The target was the phage tail assembly chaperone protein from Cohaesibacter, or possibly one domain of it.

Target sequence: MTLHDKLLRVANSYSEIVSRRLSAVSRQFFNDGQKLLAIEHGATLTCIRYEQAMRDFALNWPEGSEWPSDVDWPSDVPRQSVAKEPA

Starting nanobody, numbered sequentially along the chain: QVQLQESGGGLVQAGGSLRLSCAASGSADSIYSLTWYRQAPGKQREWVATMFRDGEIAYASSVEGRFTLSRDNAKNTVYLQMNSLKPEDTAVYYCNLWDDDGGYWGQGTQVTVSS

Predicted complex (target, then binder):
């Protein structure tokens, strides 16, 4: 699974859990409603930006909700800590 | 409500150039992201390029190096400069703007590249 596939997997899961359009999730995490949509179409991120995005999703993951089992949890984010609720 | 108007399409010979415009009007602020798509007859809509809110730009590999996005904030208009055009670039080109309320589409402008 590529970095882009992993990010999209996590972003789409978050979108379903919080019942918000992918463009709204994109605005929350990238300050641009079109970023995740462009990534679906093949736009790329740097590895640093990808890692930051995965960390941001993990820190904001809804309490009690499952993280996608096919994507590793970021190693530098405590799994058992209470993630801040999505703003 | 945002309204988008594409213009600048036409007939051009292969190797030629065109500049498409997408003018935004209505409640759109000067800060938005904008994507160009194209659709040829009988094919699915294809992503061409996006200008993000922060000014970064991404291009589809099929057009990178030949097409250039730019923005004129005073006119609230985004341009797609298309150089080294090929017959396979023939399509209706659409601009698509996304803000907090959702996506808005223009009516499209026809680009025809003859061999």
């Amino acid at each position: 699974m590529t970095l882009h596939d992993k990010l999209l997997r996590v972003a789409n899961s978050y979108s379903e859990i919080v019942s918000r359009r992918l463009s709204a999730v994109s605005r929350q995490f990238f300050n641009d409603g079109q970023k995740l949509l462009a990534i679906e179409h093949g736009a790329t991120l740097t590895c640093i930006r990808y890692e930051q995005a995965m960390r941001d999703f993990a820190l904001n993951w809804p309490e009690g909700s499952e993280w996608p089992s096919d994507v590793d949890w970021p190693s530098d984010v405590p799994r058992q800590s209470v993630a801040k609720e999505p703003a | 409500q945002v309204q988008l108007q594409e213009s600048g399409g036409g007939l051009v010979q292969a190797g030629g150039s065109l500049r498409l415009s997408c003018a935004a009007s209505g409640s759109a602020d000067s800060i938005y992201s904008l994507t160009w798509y194209r659709q040829a007859p009988g094919k699915q809509r294809e992503w061409v390029a996006t200008m993000f809110r922060d000014g970064e730009i991404a291009y589809a590999s099929s057009v990178e190096g030949r097409f250039t996005l730019s923005r004129d904030n005073a006119k609230n208009t985004v341009y797609l400069q298309m150089n080294s055009l090929k017959p396979e670039d023939t399509a209706v080109y659409y601009c698509n703007l996304w803000d907090d309320d959702g996506g808005y589409w223009g009516q499209g402008t026809q680009v025809t590249v003859s061999s």

All structures and effects described here were predicted by computation and assessed at the interface, not measured.

The first round tried I31->D in the binder's CDR1, where the isoleucine had no stable contact with the target. The variant was predicted to bind about as tightly as the starting design, which remained the current lead. The aspartate found no partner either.

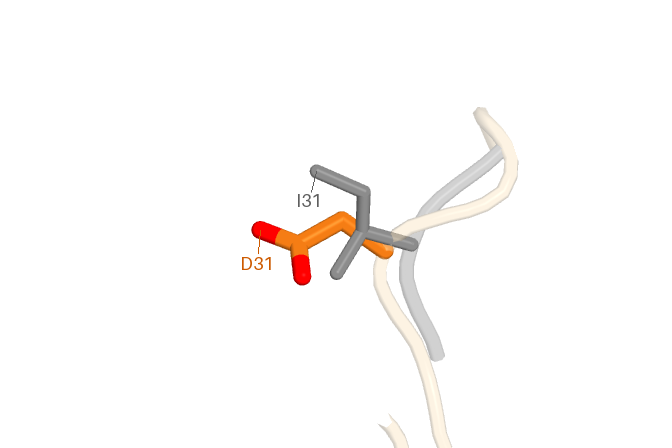
I31->D, with no target residue near enough to draw; close-ups show the old side chain in gray, the new in orange and target residues in blue. Only one of the repeated predictions is pictured each time, with dashes for its possible hydrogen bonds; the text follows the consensus of the predictions, so the two can differ.

E56->Y replaced a CDR2 glutamate that formed a salt bridge with target K35. Its predicted effect was to weaken binding greatly, and the variant could not be placed reliably on the target. Tyrosine is bulky and neutral, so the likely cost was losing a negative charge beside a basic part of the target.

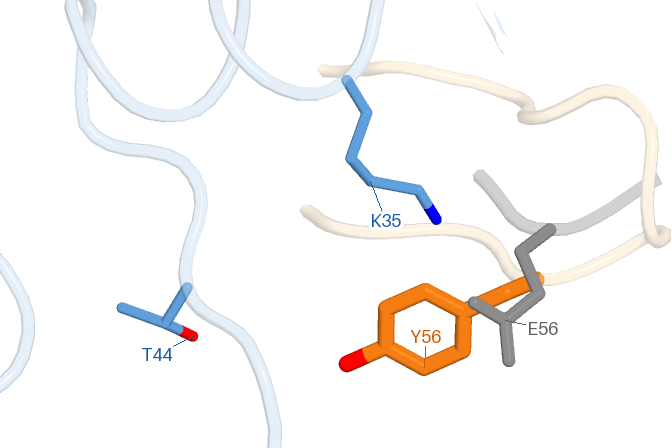
E56->Y with target K35 and T44.

Also in CDR2, F52->D removed a ring that lay against target D32, K35 and A38. The prediction was a probable impairment, with no dependable binding geometry. A short carboxylate presumably could not cover the surface that the ring had.

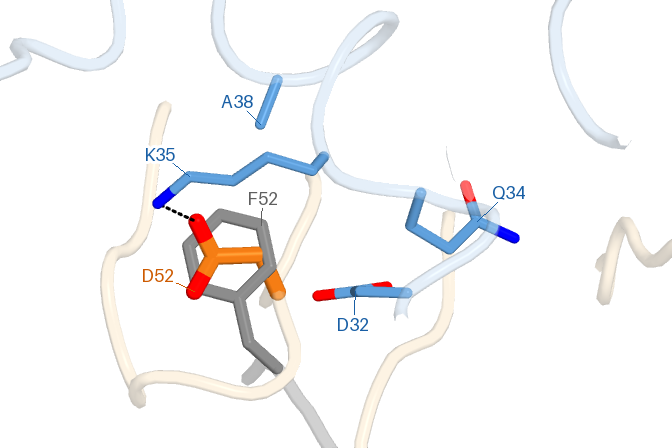
F52->D with target D32, Q34, K35 and A38.

S33->K changed a CDR1 serine that hydrogen-bonded to target D32 and sat against target Q34, with a backbone hydrogen bond there too. Here the mutation sharply lowered predicted binding and left the pose uncertain. Lysine might in principle pair with D32, but it was probably too long for so close an approach.

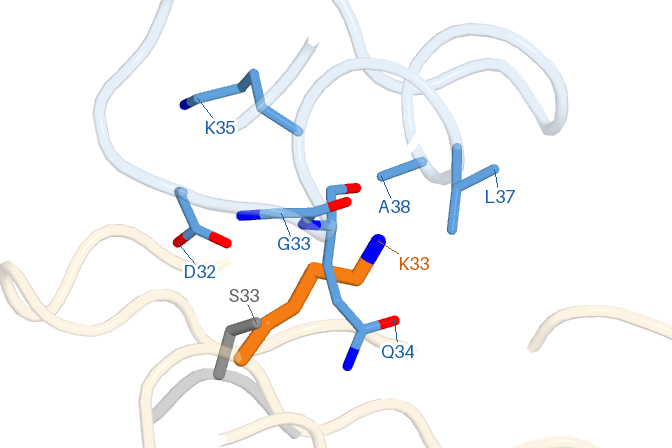
S33->K laid onto the earlier design's pose, with target D32, G33, Q34, K35, L37 and A38.

Next came T35->R, at a CDR1 threonine that hydrogen-bonded to target Q34. Modelled binding trailed that of the current lead by a wide margin, and no trustworthy complex emerged. Arginine has hydrogen-bond donors to spare, but they lie at the end of a long arm that likely overshot a partner within threonine's reach.

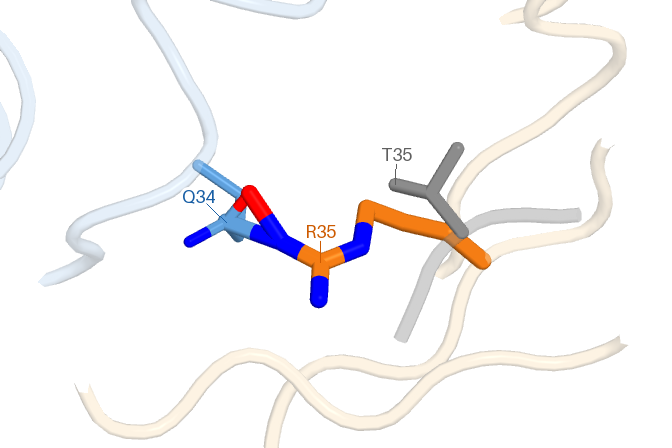
T35->R with target Q34.

F52->I returned to the ring resting on target D32, K35 and A38. Once this mutation was made, the predicted interaction was undermined and the binder's placement became unclear. Isoleucine is hydrophobic but smaller and branched, which suggested that the site needed the breadth or flatness of the ring as well.

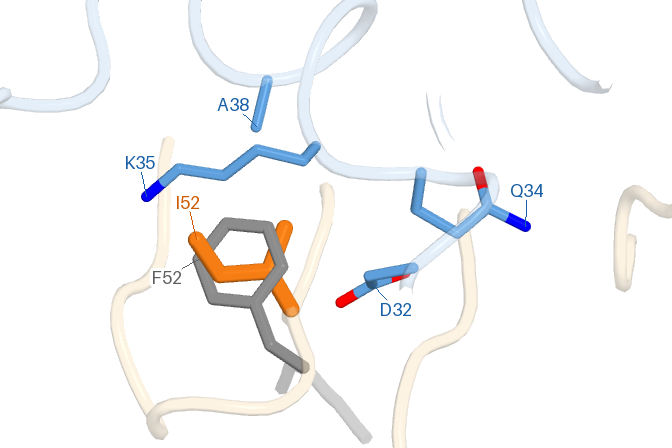
F52->I with target D32, Q34, K35 and A38.

S33->H revisited the binder serine that engaged target D32 and Q34. This variant was expected to bind less tightly than the current lead, and its pose was unresolved. Histidine can hydrogen-bond, but like lysine it is much larger than serine, so crowding was a plausible explanation for both.

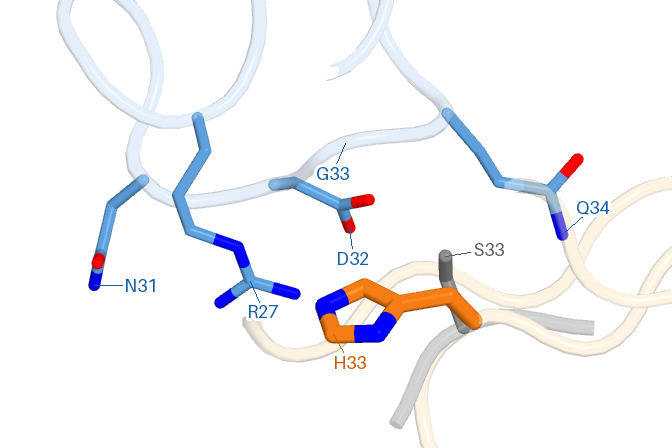
S33->H laid onto the earlier design's pose, with target R27, N31, D32, G33 and Q34.

E56->D shortened the binder's salt-bridge partner for target K35 by one carbon. This left predicted binding essentially as it was, and the mutation was not kept. The aspartate paired with target R49 instead. Set beside the tyrosine result, this implied that the negative charge mattered more than which basic residue received it.

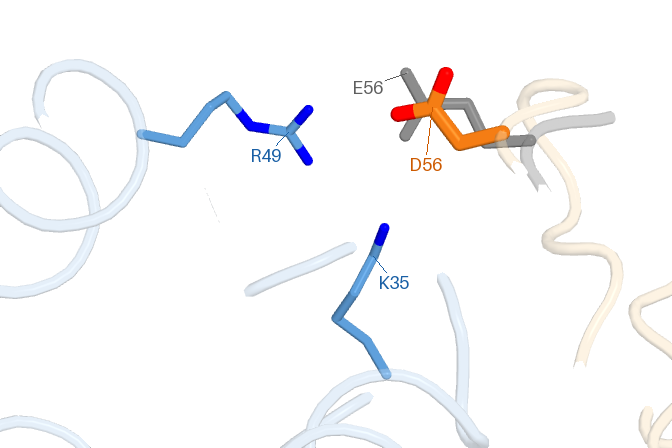
E56->D with target K35 and R49.

L34->I altered a CDR1 leucine that only grazed target Q34. The models indicated a probable wash, and the current lead stood. Isoleucine made the same marginal contact, as one might expect from an exchange between hydrophobic residues of equal size.

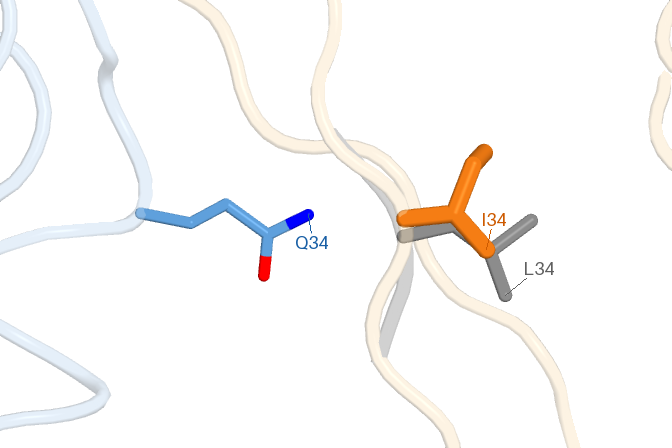
L34->I with target Q34.

F52->N put an amide in place of the ring that covered target D32, K35 and A38. Here computed binding fell steeply, again without a credible pose. Asparagine is neutral, so charge repulsion could not be the common explanation at this position. What all three replacements lacked was a broad aromatic face.

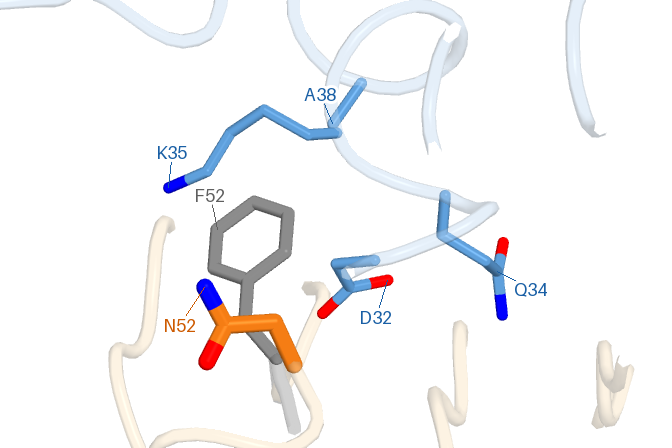
F52->N laid onto the earlier design's pose, with target D32, Q34, K35 and A38.

In CDR3, L97->Y replaced a leucine that scarcely reached target Q34. Predicted binding surpassed that of the current lead, and the variant took its place. The tyrosine hydrogen-bonded to target R27. Elsewhere, binder T50 settled against target A38, and the backbone of binder D99 gained a hydrogen bond to target S23. The longer, hydroxyl-tipped side chain apparently reached a polar partner unavailable to leucine, and may have helped seat the loop.

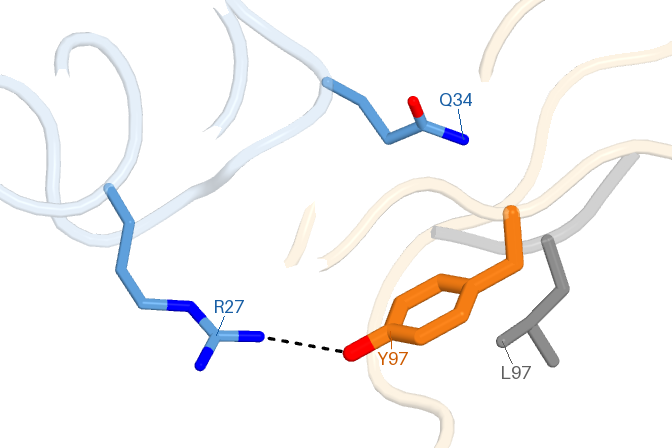
L97->Y with target R27 and Q34.

On that background, W98->V exchanged a CDR3 tryptophan that rested on target S23, Q34 and L37. With the mutation made, the modelled interaction was strengthened, and L97->Y/W98->V became the current lead. Valine kept all three contacts and added target G33. Binder T50 and F52 also closed onto target Q34, while binder N96 gained a further hydrogen bond to it. The indole had perhaps held the surfaces apart, and a compact hydrophobic group let them meet.

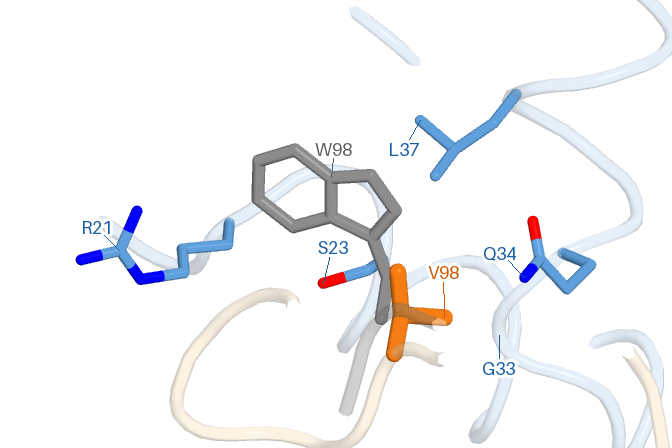
W98->V with target R21, S23, G33, Q34 and L37.

D29->S changed a CDR1 aspartate with no consistent target contact. The variant was predicted to bind about as tightly as the current lead and was set aside. Serine made no lasting contact either, so this position seemed to contribute little.

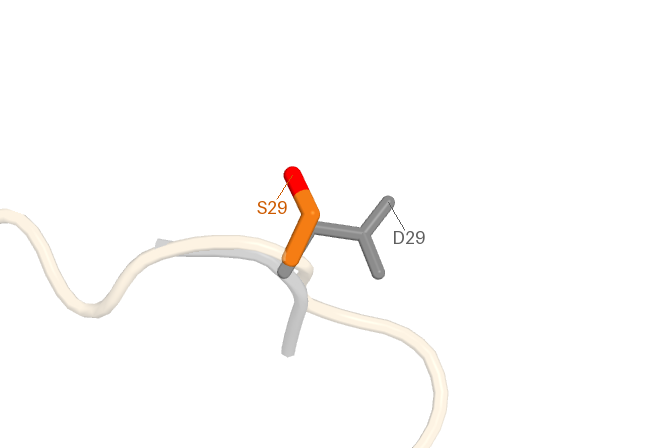
D29->S, with no target residue near enough to draw.

D100->L removed a CDR3 aspartate that touched target A24 and formed a salt bridge with target R27. The predicted effect on binding was negligible, and the current lead was retained. Leucine leaned on R27 instead, while binder V98 lost target L37, and binder D99 and D101 lost their backbone hydrogen bonds to target S23 and R21, respectively. Nonpolar contact with the arginine may have compensated, but the contacts did not fully explain why these losses cost so little.

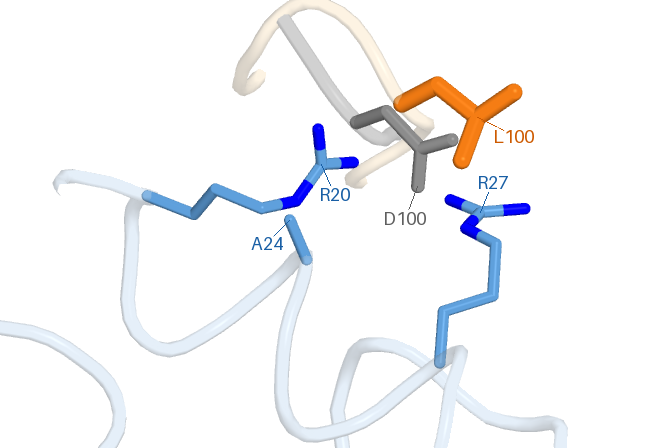
D100->L with target R20, A24 and R27.

N96->R replaced a CDR3 asparagine that held target Q34 through both backbone and side-chain hydrogen bonds. The prediction was a probable impairment, and a large one. Arginine hardly met Q34. Binder S33 gained hydrogen bonds to that glutamine, but both it and binder F52 stopped packing against it, and binder Y37 came away from target H41. The long, charged side chain probably could not fit the close arrangement around Q34 and disturbed the wider interface.

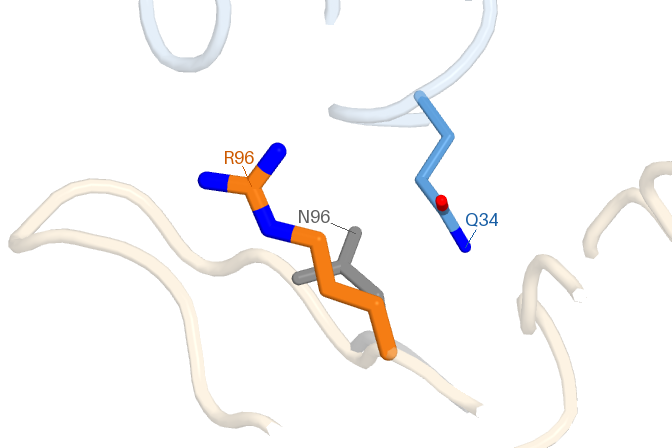
N96->R with target Q34.

I31->D was then tried on the L97->Y/W98->V background, where the binder's isoleucine still had no stable target contact. Here it raised predicted binding and was carried forward. The aspartate itself made no steady contact, but binder R53 gained a hydrogen bond to the backbone of target N31. Any benefit was presumably indirect, perhaps through the positioning of neighboring loops, and the contacts did not reveal why it appeared only on this background.

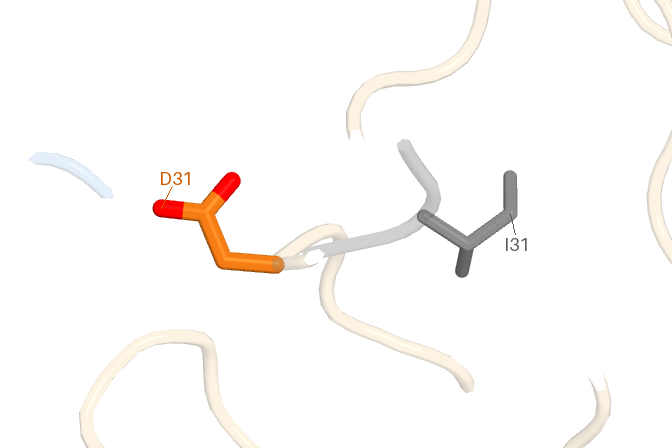
I31->D with the old binder laid onto the new pose and no target residue near enough to draw.

L34->N placed a polar residue at the CDR1 leucine that just brushed target Q34. Computed binding trailed that of the current lead, although asparagine made the same slight contact. Since isoleucine had been tolerated, the likely cause lay within the nanobody, where this position usually points into the hydrophobic core and supports CDR1.

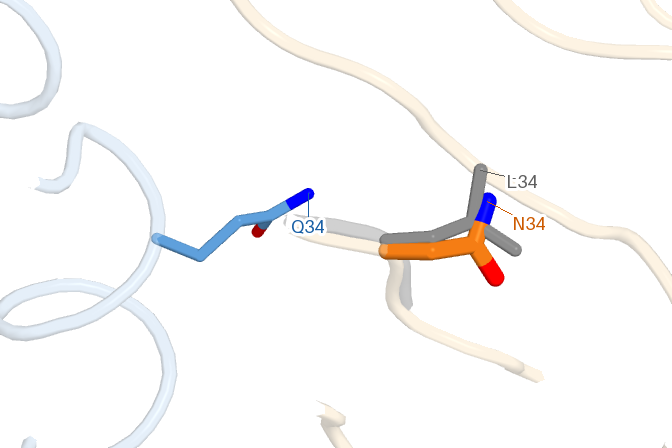
L34->N with target Q34.

The best design overall was I31->D/L97->Y/W98->V, with a confidently modelled interface and predicted binding far better than at the start.

Its sequence: QVQLQESGGGLVQAGGSLRLSCAASGSADSDYSLTWYRQAPGKQREWVATMFRDGEIAYASSVEGRFTLSRDNAKNTVYLQMNSLKPEDTAVYYCNYVDDDGGYWGQGTQVTVSS

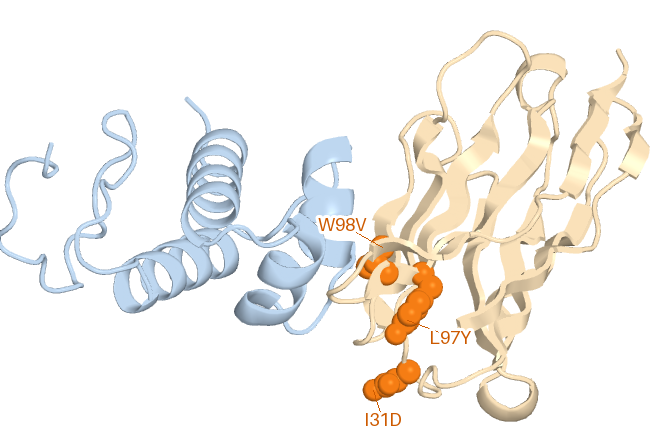
The whole final complex, with the target pale blue, the binder pale orange and side chains that differ from the start as orange spheres.

Taken together, the predictions favored a close fit around target Q34, which was contacted by binder S33, T35, T50, F52, N96 and V98. They favored small polar side chains at binder positions 33, 35 and 96, an aromatic ring at 52 across target D32, Q34, K35 and A38, and an acid at 56 for target K35 or R49. In CDR3, compact valine was preferred to tryptophan at 98, and tyrosine to leucine at 97, although the tyrosine's hydrogen bond to target R27 was not among the final model's contacts. Aspartate at binder position 31 helped only after those mutations.

Binder R53 on target N31 and D32, and framework Y37 and W47 on target H41, also formed part of the interface, but were never varied. Binder positions 29 and 100 each tolerated the one replacement tried. The changes to avoid, as predicted, were bulky or long basic side chains at binder positions 33, 35 and 96, loss of the ring at 52 or the charge at 56, and a polar residue at 34.